# Substitutions in a minibinder against a 14 kDa phosphohistidine phosphatase-like protein

The target is a 14 kDa phosphohistidine phosphatase-like protein from Bilateria.

Target sequence: MNFRALLLVDVVFRSAVAVKFNSLPASVFGLPQLCNKPVLAKSTPRRWATSMSDDQKLAAVPEVDIDDNGRFKYILIEVHTDSGNSKHVVRGYGWAGFHADVYDKVVPGIEALGLDCECKGGGRIEHHQEEKKLLVYGYSIGYGKADHSITVDLLKRKYPDYESITFTNEGY

Starting binder sequence: QSLSMEERSAKIAQIVSKISRQDFIDYLEGKMSLEELKEKYPFLSEELNEEDEDFLKELAHAAQ

All structures and outcomes here are computational predictions, and none has been confirmed by experiment.

## Mutant 1: S9V+E51R

S9V+E51R is predicted to weaken binding greatly. In the starting design, S9 in the first helix rests against target F29, and E51 in the C-terminal helix forms a salt bridge with target R71. The mutant has no reliable placement on the target. Arginine at 51 would turn an attraction into a repulsion, though the valine may also contribute.

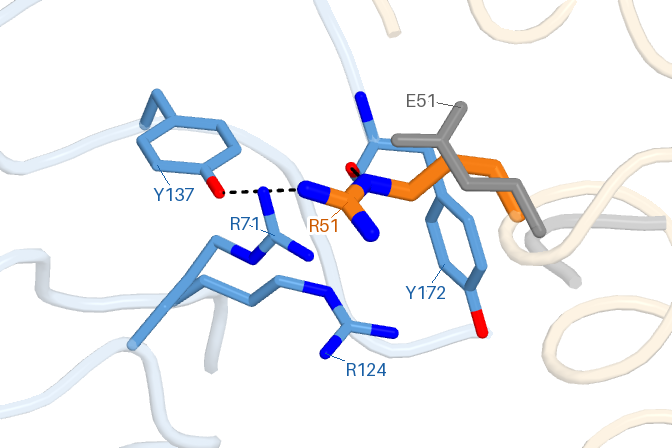
E51R near target R71, R124 and Y172, with the old side chain gray, the new one orange and target residues blue. Here and below, any dashes link polar atoms that lie close in one sampled model; only those that persist from model to model count as bonds in the text.

## Mutant 2: H61M+A62L

With H61M+A62L, computed binding goes down sharply. Near the binder's C terminus, H61 lies against target F98, while A62 only grazes target R4, L34, I141 and G142. No dependable complex emerges. Methionine gives up a ring that suits an aromatic neighbour, and leucine may need more room than is available.

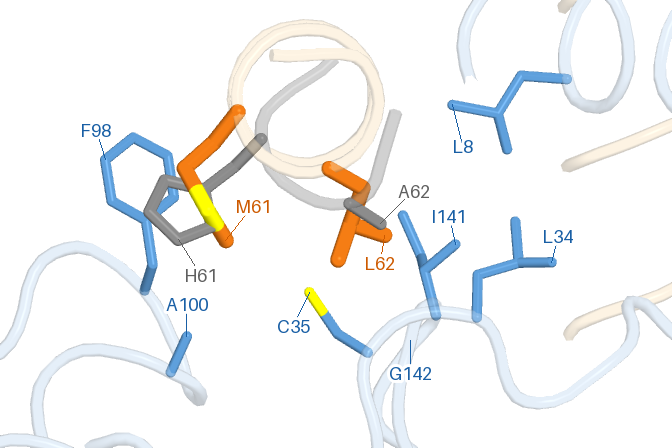
H61M and A62L with target L34, F98, I141 and G142.

## Mutant 3: E6F+R21Q+A62L

E6F+R21Q+A62L ranks far worse, and its binding geometry is uncertain. E6 in the first helix has no lasting contact, whereas R21 in the second pairs with target D10 and leans on target F13. Glutamine cannot keep that charge pair, but A62L, shared with the previous mutant, is also a suspect.

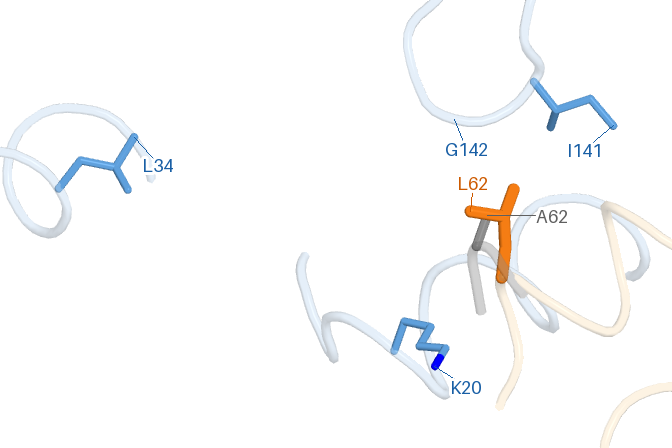
A62L beside target K20, L34, I141 and G142.

## Mutant 4: E58A+A63R+Q64L

The modelled interface deteriorates severely with E58A+A63R+Q64L. E58, in the C-terminal helix, forms a salt bridge with target K73, hydrogen-bonds to the backbone and side chain of target H99, and lies against target F98 and I141. A63 sits against target A5 and L8, while terminal Q64 makes no regular contact. The mutant cannot be placed reliably, plausibly because alanine supplies none of the glutamate's polar bonds.

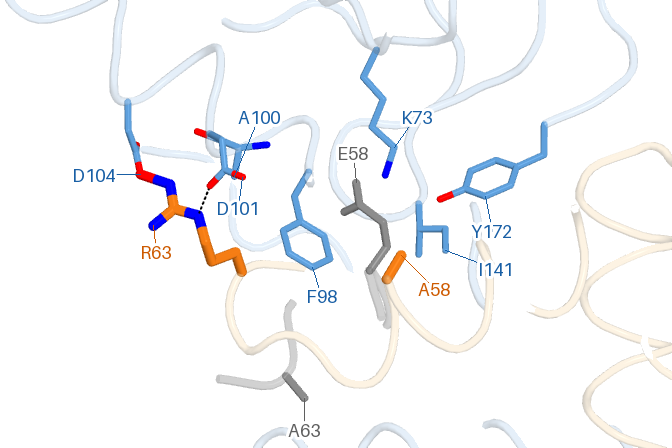
E58A and A63R with target K73, F98, D101 and I141.

## Mutant 5: E6I+I25M+A63P

E6I+I25M+A63P is predicted to be very harmful, leaving no well-defined complex. Position 6 has no steady contact to lose, but I25 in the second helix touches target M1, and A63 meets target A5 and L8. Proline lacks a backbone NH and could distort the end of the helix, although its effect is not isolated.

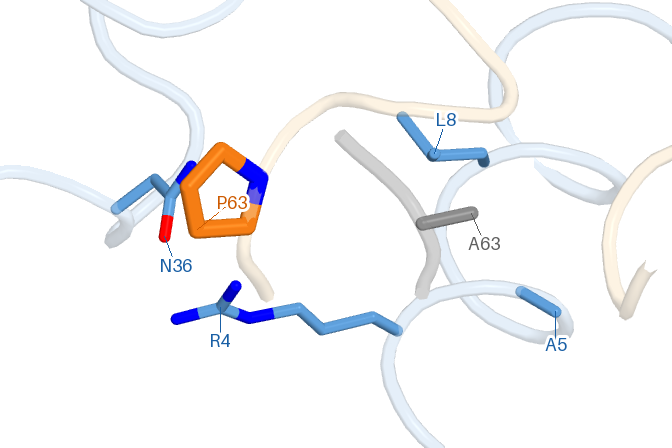
A63P laid onto the earlier design's pose, near target R4, A5 and L8.

## Mutant 6: A13M+R21M

A13M+R21M is predicted to strengthen binding and becomes the working design. Previously, A13 in the first helix nestled against target V12, S15 and A16, and R21 engaged target D10 and F13. The binder now shifts, with M13 just brushing target V9 and M21 target L8.

Binder F55 gains a backbone hydrogen bond to target Y172, while binder S2, S9 and L28 lose their packing against target G171, F29 and V9, respectively. The methionines' light contacts hardly explain the gain, which may come from the new seating. The salt bridge to target D10 appears dispensable.

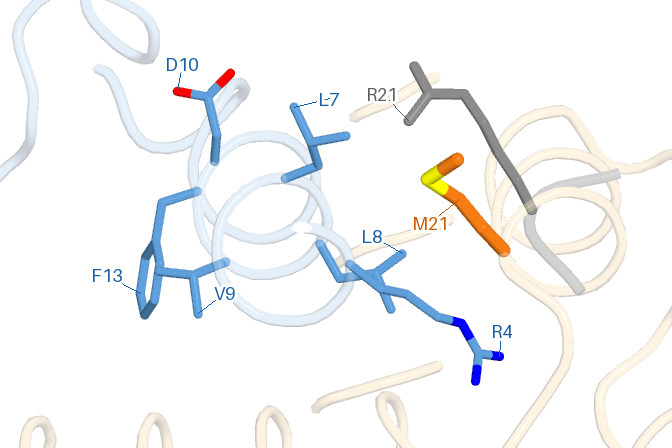
R21M near target L8, V9, D10 and F13.

## Mutant 7: E50Y+E58M

Computed binding goes down steeply with E50Y+E58M. E50 only skims target R71, but E58 still bonds to target K73 and H99 in the working design. The mutant finds no convincing position. Methionine could preserve the nonpolar contact with target F98 and I141, so the missing carboxylate is a likely cause.

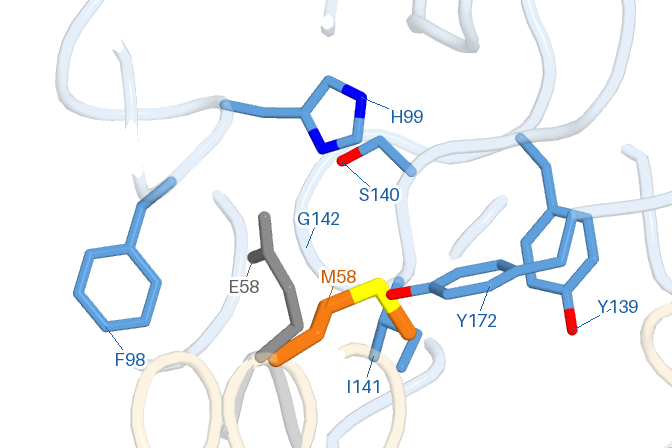
E58M laid onto the earlier design's pose, with target F98, H99 and I141.

## Mutant 8: S4R+R8L+D54E

S4R+R8L+D54E ranks much worse, with no trustworthy bound arrangement. S4, in the N-terminal loop, and R8, in the first helix, are only marginally in contact. D54, in the C-terminal helix, forms salt bridges with target K73 and R124 and both touches and hydrogen-bonds to target Y172. Glutamate keeps the charge but adds a methylene, so this site may depend on exact reach, if the other substitutions are not responsible.

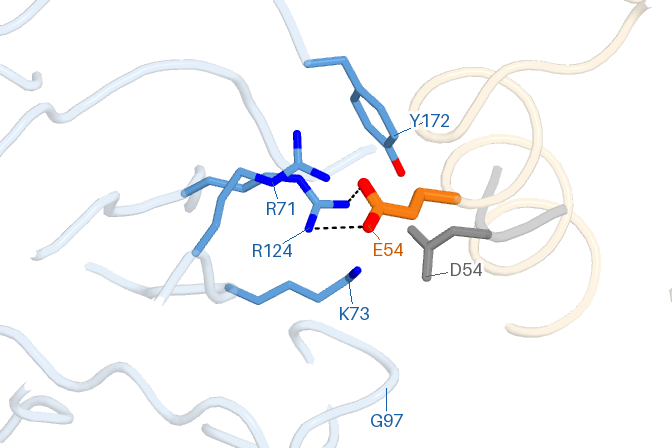
D54E among target K73, R124 and Y172.

## Mutant 9: E58F+A63H

E58F+A63H is predicted to weaken binding drastically, and the binder's position becomes uncertain. A63 has no persistent contact in the working design, which points toward position 58. Phenylalanine might suit target F98, but it cannot pair with target K73 or replace the hydrogen bonds to target H99.

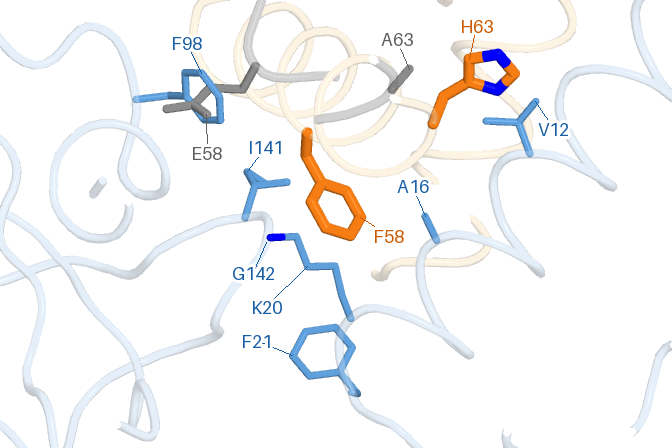
E58F and A63H with target V12, F21, F98 and I141.

## Mutant 10: K57I+A63S

Under K57I+A63S, the modelled interface deteriorates badly and no reliable complex forms. K57 makes only glancing contact with target F98, and A63 has no stable partner, so the contacts do not explain the loss. Both new residues favor helices less than those they replace, which might unsettle the C-terminal helix.

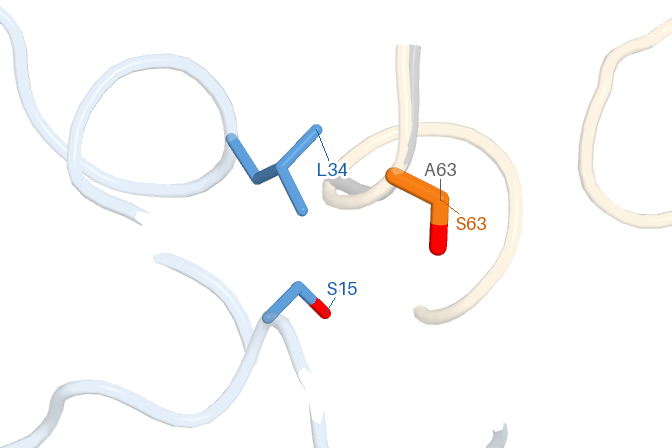
A63S laid onto the earlier design's pose, near target S15 and L34.

## Mutant 11: S4T+S20K

S4T+S20K is predicted to be strongly harmful. Both positions lie in binder loops: S4 grazes target E170 and G171, and S20 has no consistent contact. The mutant has no dependable docking geometry, and these sparse contacts offer no explanation.

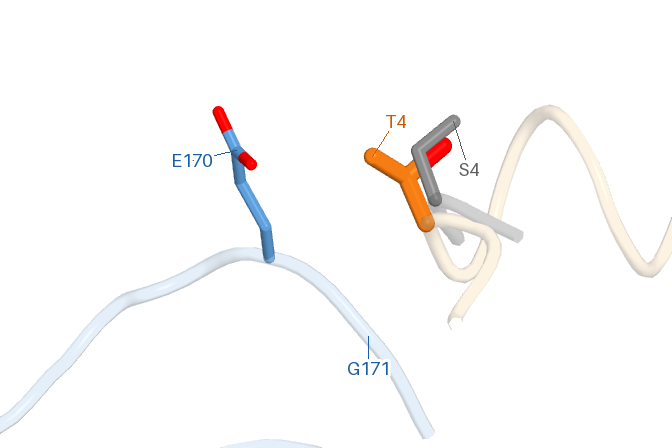
S4T next to target E170 and G171.

## Mutant 12: M21I+F55L+A62L

For M21I+F55L+A62L, computed binding goes far down. F55, in the C-terminal helix, lies against target Y139, I141 and Y172, while M21 and A62 touch the target only lightly. The mutant's placement is unresolved. Leucine may fit this partly aromatic patch poorly, but the recurring A62L prevents a verdict on position 55.

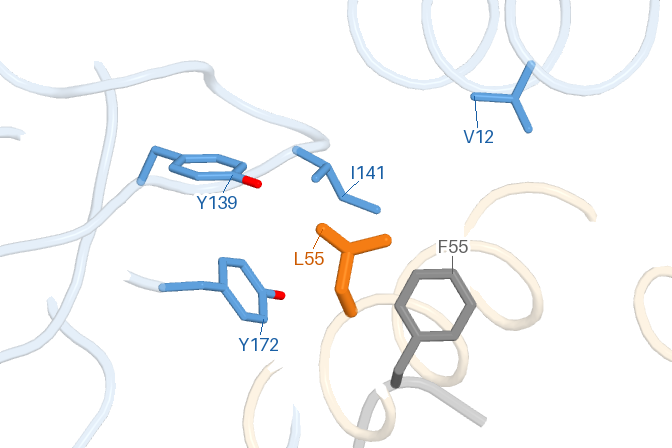
F55L with target V12, Y139, I141 and Y172.

## Mutant 13: M21T+F55I+A63I

M21T+F55I+A63I ranks better and is carried forward as the working design. I55 keeps the contacts with target I141 and Y172, but loses target Y139 and the backbone hydrogen bond. Neither T21 nor I63 holds a steady contact. The binder shifts again, bringing E51 against target Y172 and breaking the hydrogen bond from binder S2 to that residue's backbone.

Position 55 evidently does not require a ring. Isoleucine's branched shape may suit the patch, though no single substitution can be credited.

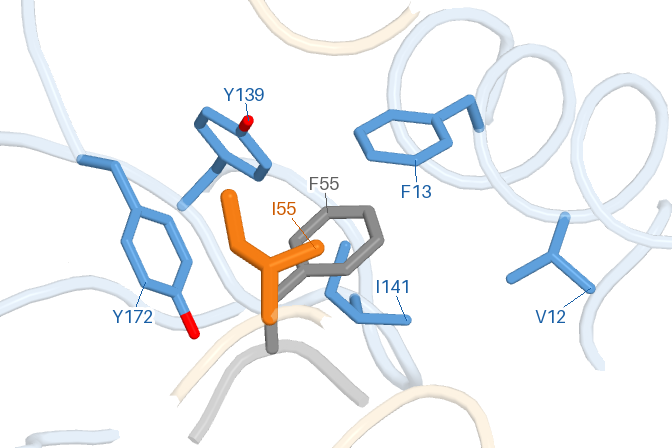
F55I with target F13, Y139, I141 and Y172.

## Mutant 14: R8M+E51L

R8M+E51L is predicted to weaken binding substantially, with no credible complex. R8 lightly touches target Y139 and Y172, and E51 now rests on target Y172. Leucine could in principle do the same, but it removes an acid near the target's basic residues. That would fit the result with E51R, although neither change is tested alone.

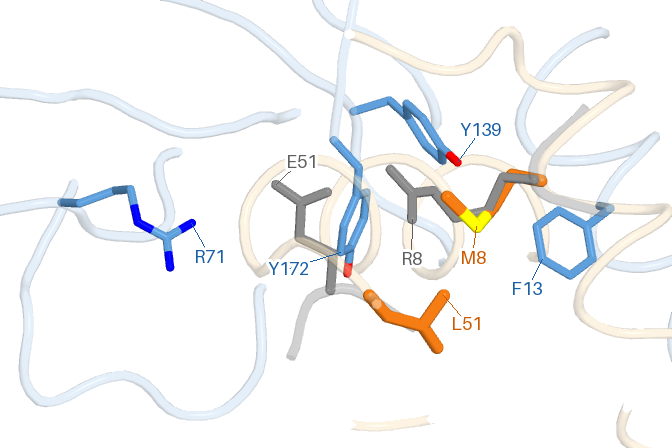
R8M and E51L laid onto the earlier design's pose, near target R71, Y139 and Y172.

## Mutant 15: S17D+I25E

The modelled interface improves with S17D+I25E, which becomes the working design. Neither position had a steady contact just before. Now D17, in the first helix, lies against target L6, and E25, in the second, forms a salt bridge with target R4. Binder M5 and R8 also come to rest on target F13, and binder I12 on target V9. The added charge pair may help seat the binder along the target's N-terminal helix.

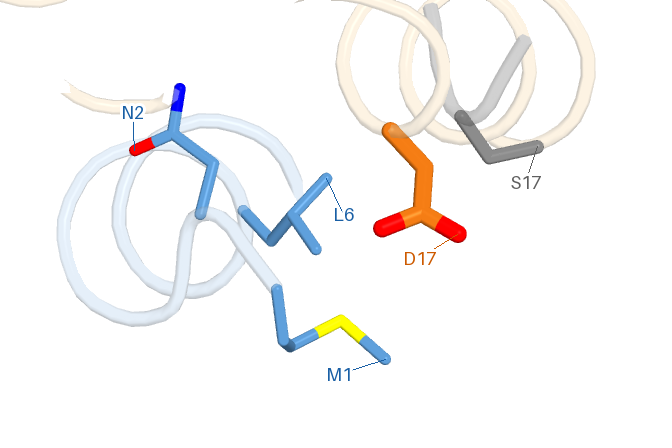
S17D near target M1, N2 and L6.

## Mutant 16: S9I+D54W

S9I+D54W ranks far worse and yields no reliable bound structure. In the working design, S9 touches target F13, and D54 retains its bonds to target K73, R124 and Y172. Tryptophan puts a bulky, uncharged ring where a short acid met positive charges, a likely mismatch. Isoleucine may also crowd position 9, as valine might have earlier.

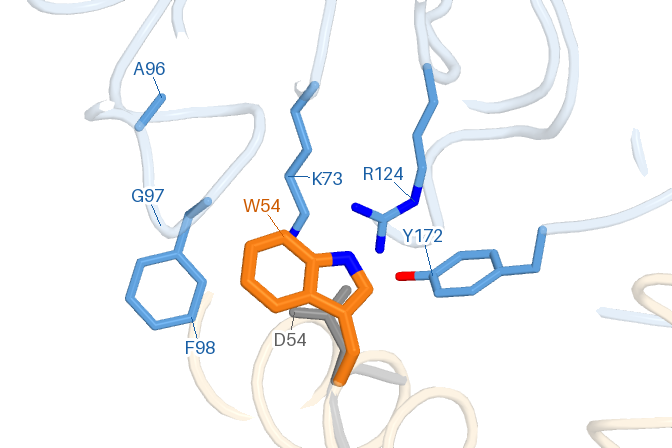
D54W laid onto the earlier design's pose, among target K73, R124 and Y172.

## The final design and what the predictions favor

The best design is mutant 15, which carries A13M+S17D+R21T+I25E+F55I+A63I. It ranks far better than the start, and its interface is predicted with confidence.

Final binder sequence: QSLSMEERSAKIMQIVDKISTQDFEDYLEGKMSLEELKEKYPFLSEELNEEDEDILKELAHAIQ

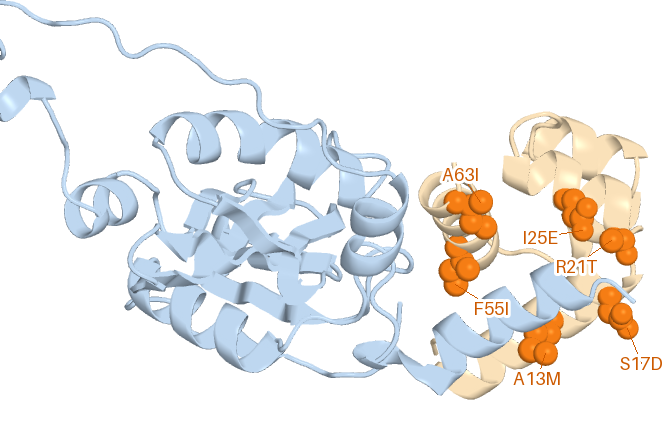
The final complex, with the target pale blue, the binder pale orange and side chains that differ from the start as orange spheres.

The predictions favor acids facing the target's strand residues K73 and R124. Binder D54 reaches both and hydrogen-bonds to target Y172, while binder E58 links target K73 and H99. Every mutant altering either acid ranks far worse, though always with other substitutions present. Binder E51 appears best kept acidic too.

The neighbouring target loops favor nonpolar or ring-shaped partners: binder I55 against target I141 and Y172, binder L59 against target I141, and binder H61 against target F98.

The target's N-terminal helix favors mostly hydrophobic cover. In the final model, binder M13 spans target L6, V9 and D10. Binder I12, V16, F24 and I63 meet target V9, L6, A5 and L8, respectively, and binder M5, R8, S9 and I55 surround target F13. At the edge, binder E25 supplies an acid for target R4.

The predictions argue against lengthening or neutralizing D54, removing the charge of E58, enlarging A62 to leucine, or placing branched hydrophobic residues at 9. These cautions all rest on combined substitutions, and even positions with little contact cannot be assumed harmless to change.